Side-chain replacements in a minibinder against a DUF1330 protein

The target is a DUF1330 domain-containing protein from Gammaproteobacteria.

Target sequence: MEQKTPAYFIFNVTIHDYEAIKPYQEKVSSTYKPYGGKALVLTNNFETIEGNPLQGHLVILQFEDIQQAHAWHGSKAYQEILPYREKASTTNAWLVEGIFTK

Starting binder: MTEEELRELKELEKLNAEAEKIFNDFDSGKISMSKKELRHLLEHVSTLFWAADDLAPDNSNEFVRKLKESMSDLMKRIAKYLQ

In silico complex, binder last:
Amino acid sequence: MEQKTPAYFIFNVTIHDYEAIKPYQEKVSSTYKPYGGKALVLTNNFETIEGNPLQGHLVILQFEDIQQAHAWHGSKAYQEILPYREKASTTNAWLVEGIFTK
Amino acid sequence: MTEEELRELKELEKLNAEAEKIFNDFDSGKISMSKKELRHLLEHVSTLFWAADDLAPDNSNEFVRKLKESMSDLMKRIAKYLQ
Repeated sequence: MEQKTPAYFIFNVTIHDYEAIKPYQEKVSSTYKPYGGKALVLTNNFETIEGNPLQGHLVILQFEDIQQAHAWHGSKAYQEILPYREKASTTNAWLVEGIFTK
Repeated sequence: MTEEELRELKELEKLNAEAEKIFNDFDSGKISMSKKELRHLLEHVSTLFWAADDLAPDNSNEFVRKLKESMSDLMKRIAKYLQ
């Protein structure tokens, strides 16, 4: 079997308008599930161990590989709802590869 | 919907009910909460909504639909204090 390197989309979201973000929240999971996306972390509760505290919401979505992560992010379904999050929030988003799994 | 998904949704329902009780106690004057604490509670319910939607994105199930509606309503109620 070919080894796979999982990919992770990491979002740190500060929501300014909780009404305006609702269309995104109501549909976003249906956009990533067809690409094998899975939410591993959805939280606004953080324990600061070192350094500056995290604020807002932290979201980590796992994909089977980076190609699926990119396919989701560039999908029509996701791109149609993305403006709702952009209008309602300040967001940083990162895409990283994990270590390979056996 | 699998049994595990239903169990997780019921845990989210419990967490939402706990958040609603905290807000209702605040709203009735039984406890006090700062705007920072209210914003944190609002953010908490927002993550519960997202988690429920991730578990069950299809709203055809009445339990799921009503749970998401309850979460959305609670967020609206909290947000009024943060205007």

Nothing here is measured in a lab: the structures are predicted, and each effect is judged by how a model rates the interface.

Trial 1. We begin with W50F/K76Y, which scores about level with the starting design, our first parent. Binder Phe50, on helix 2, rests against target Val28 and Leu42, and Tyr76, on helix 3, meets target Glu19. The parent has no reliable pose to compare these contacts with, and we keep neither replacement.

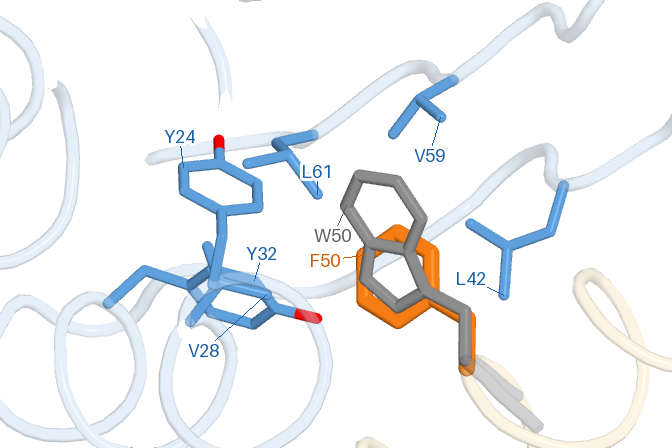
W50F among target Tyr24, Val28, Leu42 and Val59, with the old side chain gray, the new one orange and target residues blue. In every panel, a dashed line is a polar contact in that particular model; the text counts only contacts that most of the models share.

Trial 2. S72W, on helix 3, scores below the parent. A small hydroxyl gives way to a bulky ring, but neither design is placed on the target with confidence, so contacts offer no explanation.

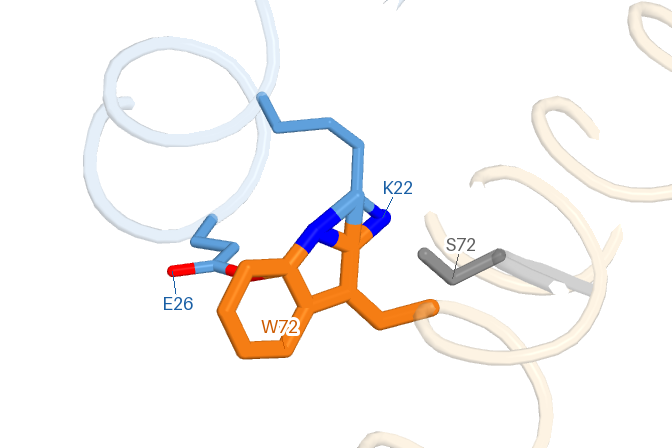
S72W beside target Lys22 and Glu26.

Trial 3. With H40N, on helix 2, predicted affinity decreases. Histidine becomes a smaller amide, and the pose stays too uncertain to tell us why that hurts.

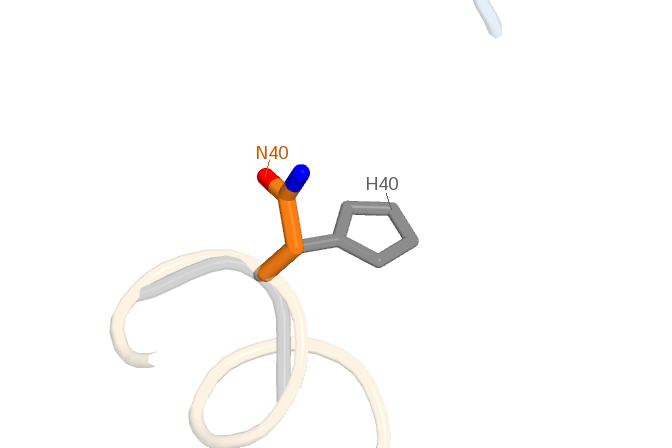
H40N, with the old binder laid onto the new pose and no target residue near enough to draw.

Trial 4. Next is T47D, and the modelled interaction gets weaker. This adds a negative charge to helix 2, again without a dependable pose. The starting design remains the parent.

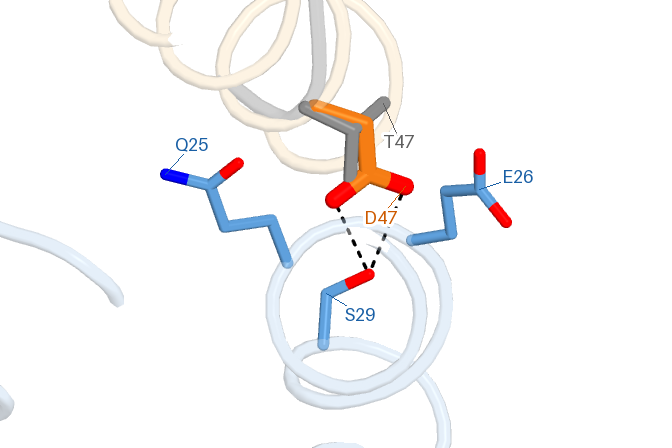
T47D near target Gln25, Glu26 and Ser29, with the old binder laid onto the new pose.

Trial 5. D53N scores far above the parent. The binder now takes a definite position, with Asn53 on helix 2 lying against Gln25 and Glu26 of a target helix. Asparagine has roughly aspartate's shape without its charge, so it plausibly relieves repulsion from Glu26. This becomes the parent.

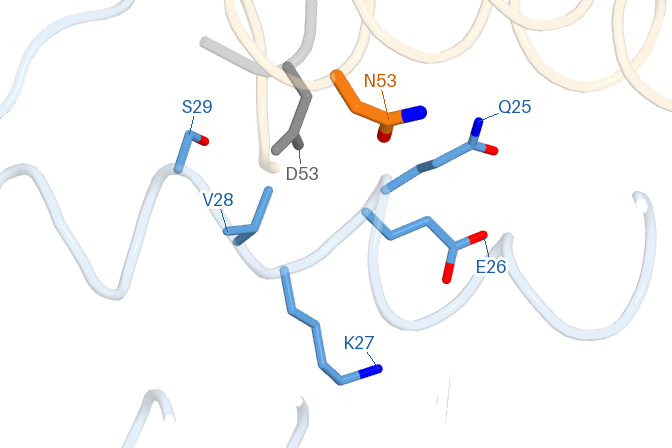
D53N alongside target Gln25, Glu26 and Ser29.

Trial 6. F49R is predicted to destabilize the complex greatly. The parent's Phe49, on helix 2, lies across target Lys22, Gln25 and Glu26. Arginine hydrogen-bonds to Gln25 and still touches Lys22, but brings two positive charges together, and binder Ser72 loses its hydrogen bond to that lysine. Both repulsion and the missing ring may contribute.

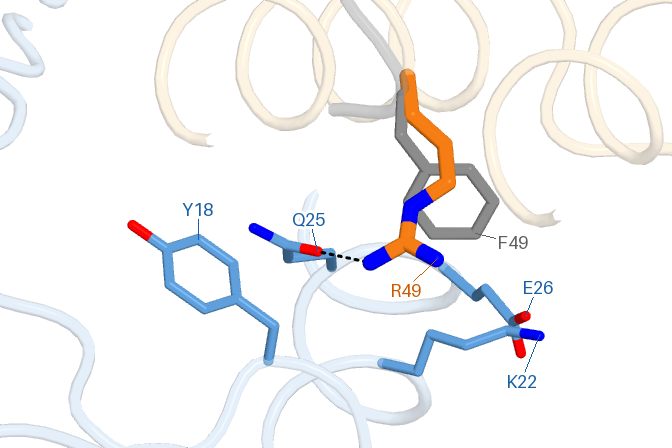
F49R with target Tyr18, Lys22, Gln25 and Glu26.

Trial 7. F49R/W50R scores far below the parent, and the binder can no longer be placed reliably. Besides Phe49, we give up Trp50, which sits against target Tyr24, Gln25, Leu42, His57 and Val59. That largely nonpolar patch seems a poor home for a charge, though F49R alone is already very costly.

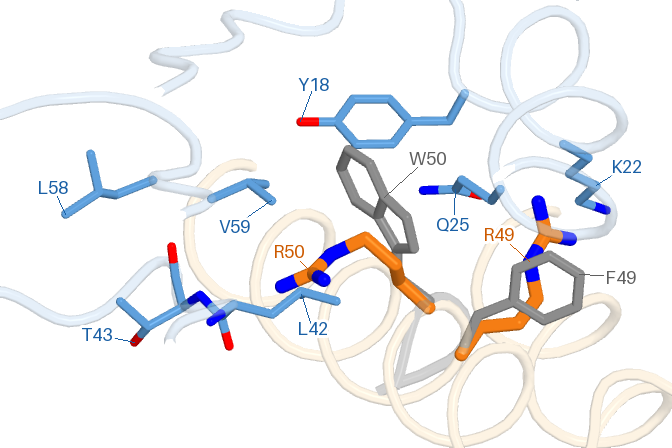
F49R/W50R laid onto the parent's pose, near target Lys22, Gln25, Leu42 and Val59.

Trial 8. With E43D, on helix 2, predicted affinity increases. The shorter acid keeps the contacts with target Asn44 and His57, including a backbone hydrogen bond with the latter, and now touches and hydrogen-bonds to target Tyr18. That added pairing probably outweighs binder Thr47's lost contact with target Thr43. We carry Asp43 forward.

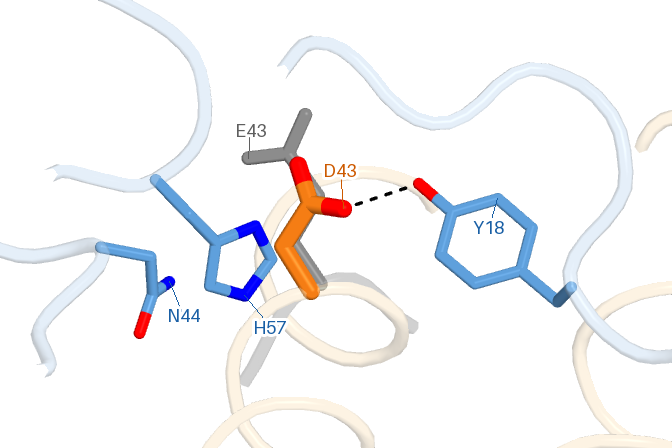
E43D with target Tyr18, Asn44 and His57.

Trial 9. R39M/W50L weakens the modelled interaction. Binder Arg39, on helix 2, hydrogen-bonds to target Tyr18 and the backbone of Ile15, whereas methionine only grazes Tyr18. Binder Leu50 retains target Gln25 and Leu42 but loses Tyr24, His57 and Val59. Nearby hydrogen bonds also rearrange, and this pair cannot tell us which replacement is responsible.

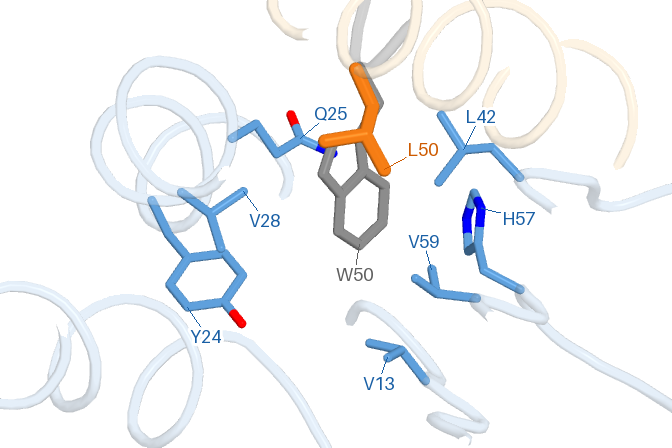
W50L among target Tyr24, Gln25, Leu42, His57 and Val59.

Trial 10. L42V, on the binder's helix 2, leaves predicted affinity essentially unchanged. Valine leans on target Tyr18 as leucine does. Binder Ser72 and Met75 make new contacts with target Lys22, without evident benefit, so the parent stays.

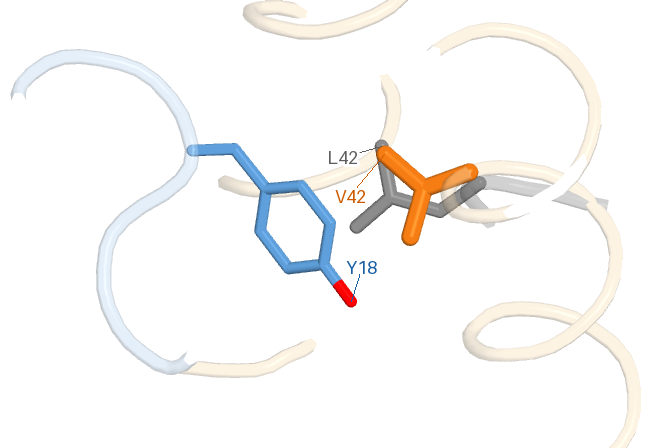
L42V next to target Tyr18.

Trial 11. R39M by itself scores below the parent. Methionine lies against target Tyr18, but its side chain cannot donate arginine's hydrogen bonds to that residue or to the target's Ile15 backbone. Losing them is the likely cost, and may explain some of trial 9.

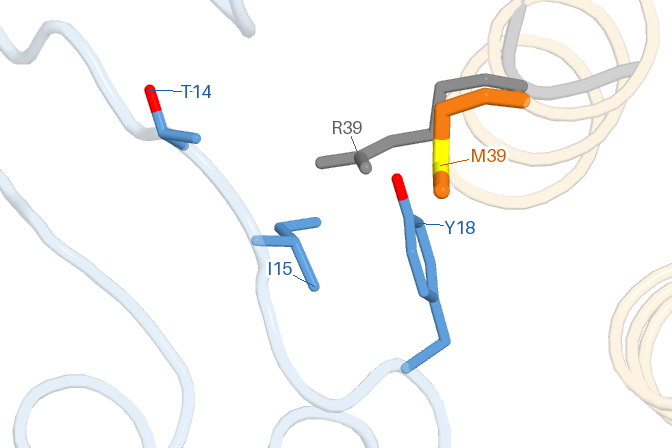
R39M near target Thr14, Ile15 and Tyr18.

Trial 12. With F49A, the modelled interaction gets much weaker. Alanine makes no lasting contact where the ring covered target Lys22, Gln25 and Glu26. No charge is introduced this time, which suggests that the ring's packing matters in itself.

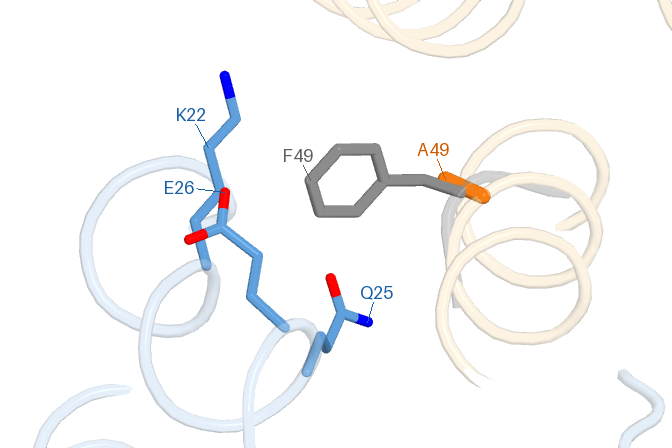
F49A facing target Lys22, Gln25 and Glu26.

Trial 13. A51W, on helix 2, scores about the same as the parent. Alanine just brushes target Leu42, while tryptophan settles against both Leu42 and Ala39 in the target's strand region. More contact need not mean higher predicted affinity, and we keep alanine.

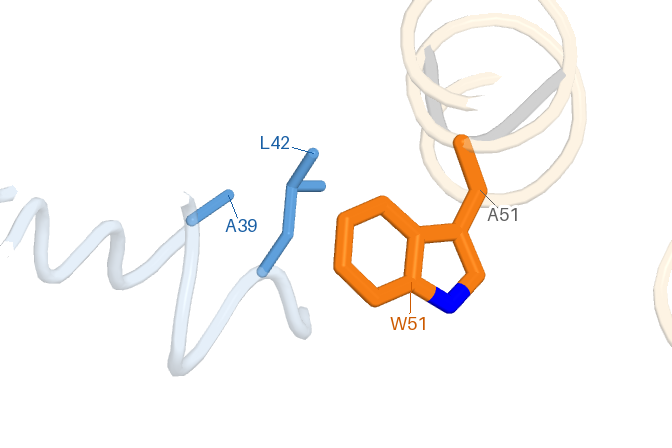
A51W beside target Ala39 and Leu42.

Trial 14. Predicted affinity decreases sharply with F49V. Valine only skims target Gln25, binder Thr47 loses its hydrogen bond to target Asn44, and binder Lys76 leaves target Glu19. A hydrophobic side chain apparently needs phenylalanine's reach to serve here.

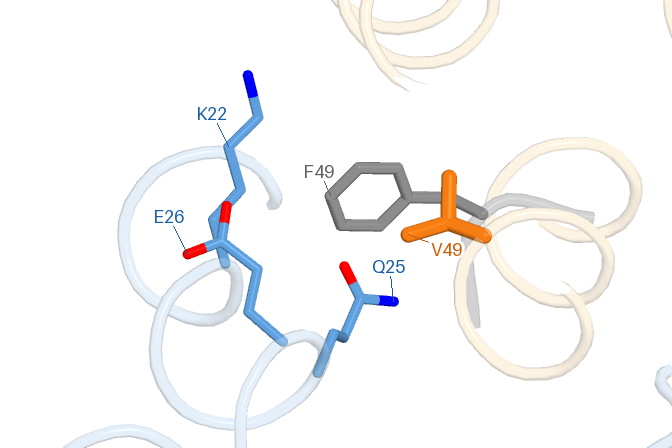
F49V with target Lys22, Gln25 and Glu26.

Trial 15. L42Y is predicted to destabilize the complex substantially. Tyrosine still touches target Tyr18, but binder Asp43 no longer packs against that ring, and binder Lys76 loses target Glu19. Since leucine and valine both fit, the larger side chain may be crowding the site.

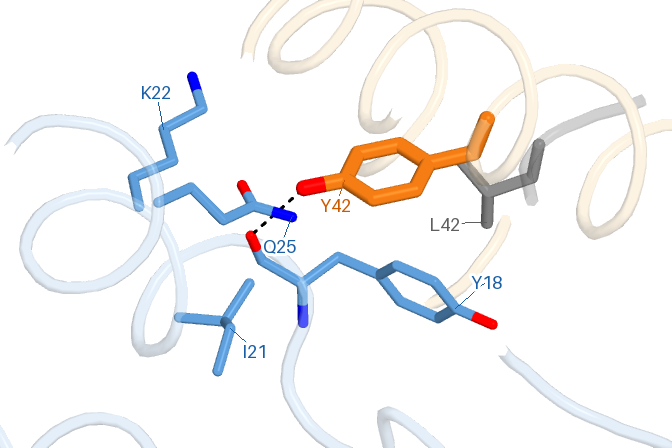
L42Y among target Tyr18, Ile21, Lys22 and Gln25.

Trial 16. With L42V/D54T, the modelled interaction gets stronger. Val42 stays on target Tyr18. Thr54, on helix 2, keeps the contact with target Ser29 and the backbone hydrogen bond with Lys33, but drops aspartate's bond to Tyr32. On helix 3, Ser72 gains a backbone hydrogen bond with target Lys22, and Met75 reaches both Tyr18 and Lys22. L42V alone is neutral, which points to D54T or the combination, perhaps through shedding another negative charge. Both replacements enter the parent.

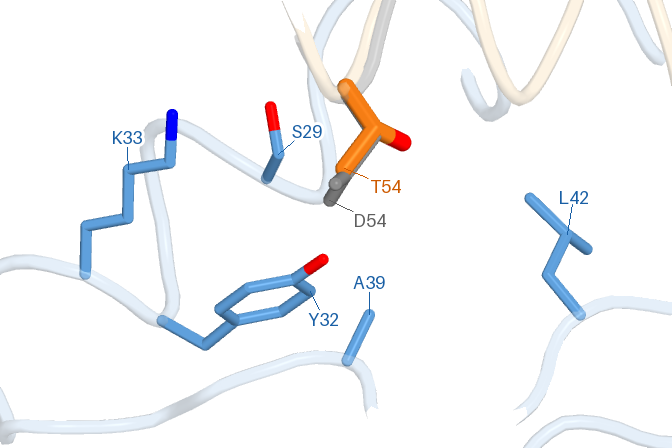
D54T near target Ser29, Tyr32 and Lys33.

Trial 17. H40Y makes no appreciable difference to predicted affinity. Histidine's hydrogen bond to target Asn45 gives way to glancing contacts with the loop residues Asn44 and Asn45. That bond seems dispensable, but with nothing gained, His40 stays.

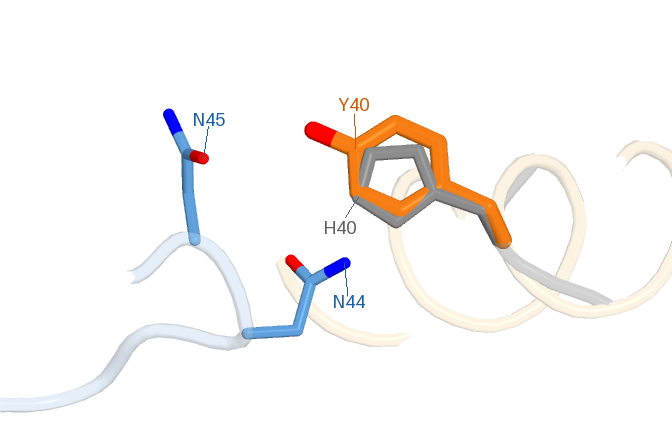
H40Y beside target Asn44 and Asn45.

Trial 18. F49N scores far below the parent. The small amide hardly reaches target Gln25, and losses spread: binder Thr54 leaves target Ser29, Met75 leaves target Tyr18, and Ser72 loses its backbone bond with target Lys22. As with arginine, alanine and valine, the missing ring is the likely common cause.

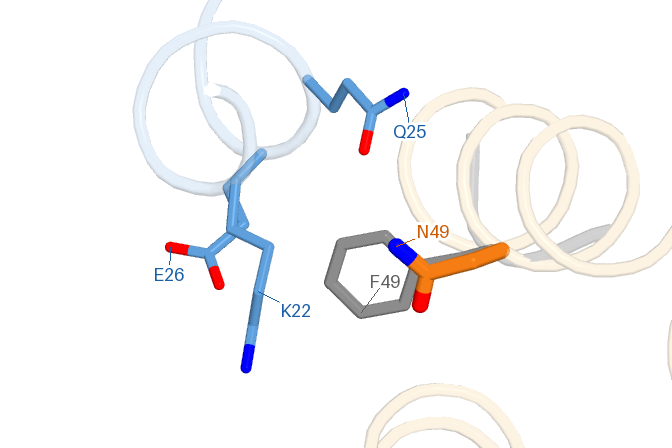
F49N facing target Lys22, Gln25 and Glu26.

The best design is that of trial 16. It carries L42V/E43D/D53N/D54T, scores far above the start and has a confidently predicted interface.

Final binder: MTEEELRELKELEKLNAEAEKIFNDFDSGKISMSKKELRHLVDHVSTLFWAANTLAPDNSNEFVRKLKESMSDLMKRIAKYLQ

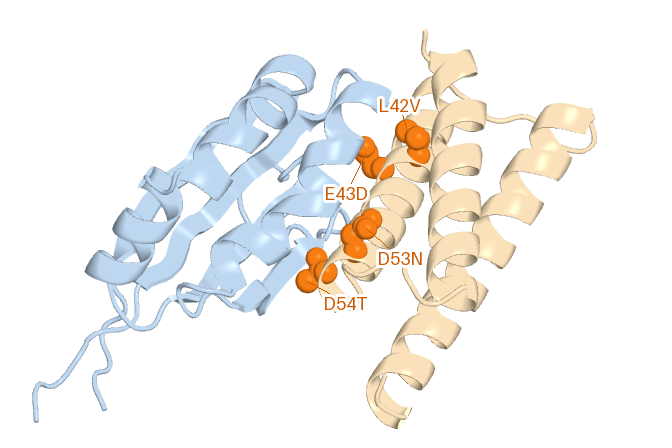
The final complex, with the target pale blue, the binder pale orange and the side chains that differ from the start as orange spheres.

So what does this target want? The predictions favor an interface carried by binder helix 2, with phenylalanine at 49 across target Lys22, Gln25 and Glu26. Beside it, Trp50 spans target helix and strand residues, although no trial changes it alone. Position 53 does much better as a neutral amide near target Glu26, and threonine at 54 is favored together with Val42.

Around target Tyr18, the models prefer a short acid at binder position 43, a modest aliphatic side chain at 42, and arginine over methionine at 39, though Arg39 is not among the final design's main contacts. Binder Ser46 hydrogen-bonds to target Gln25, and Thr47 to target Asn44 and His57. From helix 3, Ser72, Met75, Lys76 and Ala79 cover target Tyr18, Glu19 and Lys22.

Above all, the predictions argue against a small or positively charged side chain at binder position 49, a bulky ring at 42 and a negative charge at 53.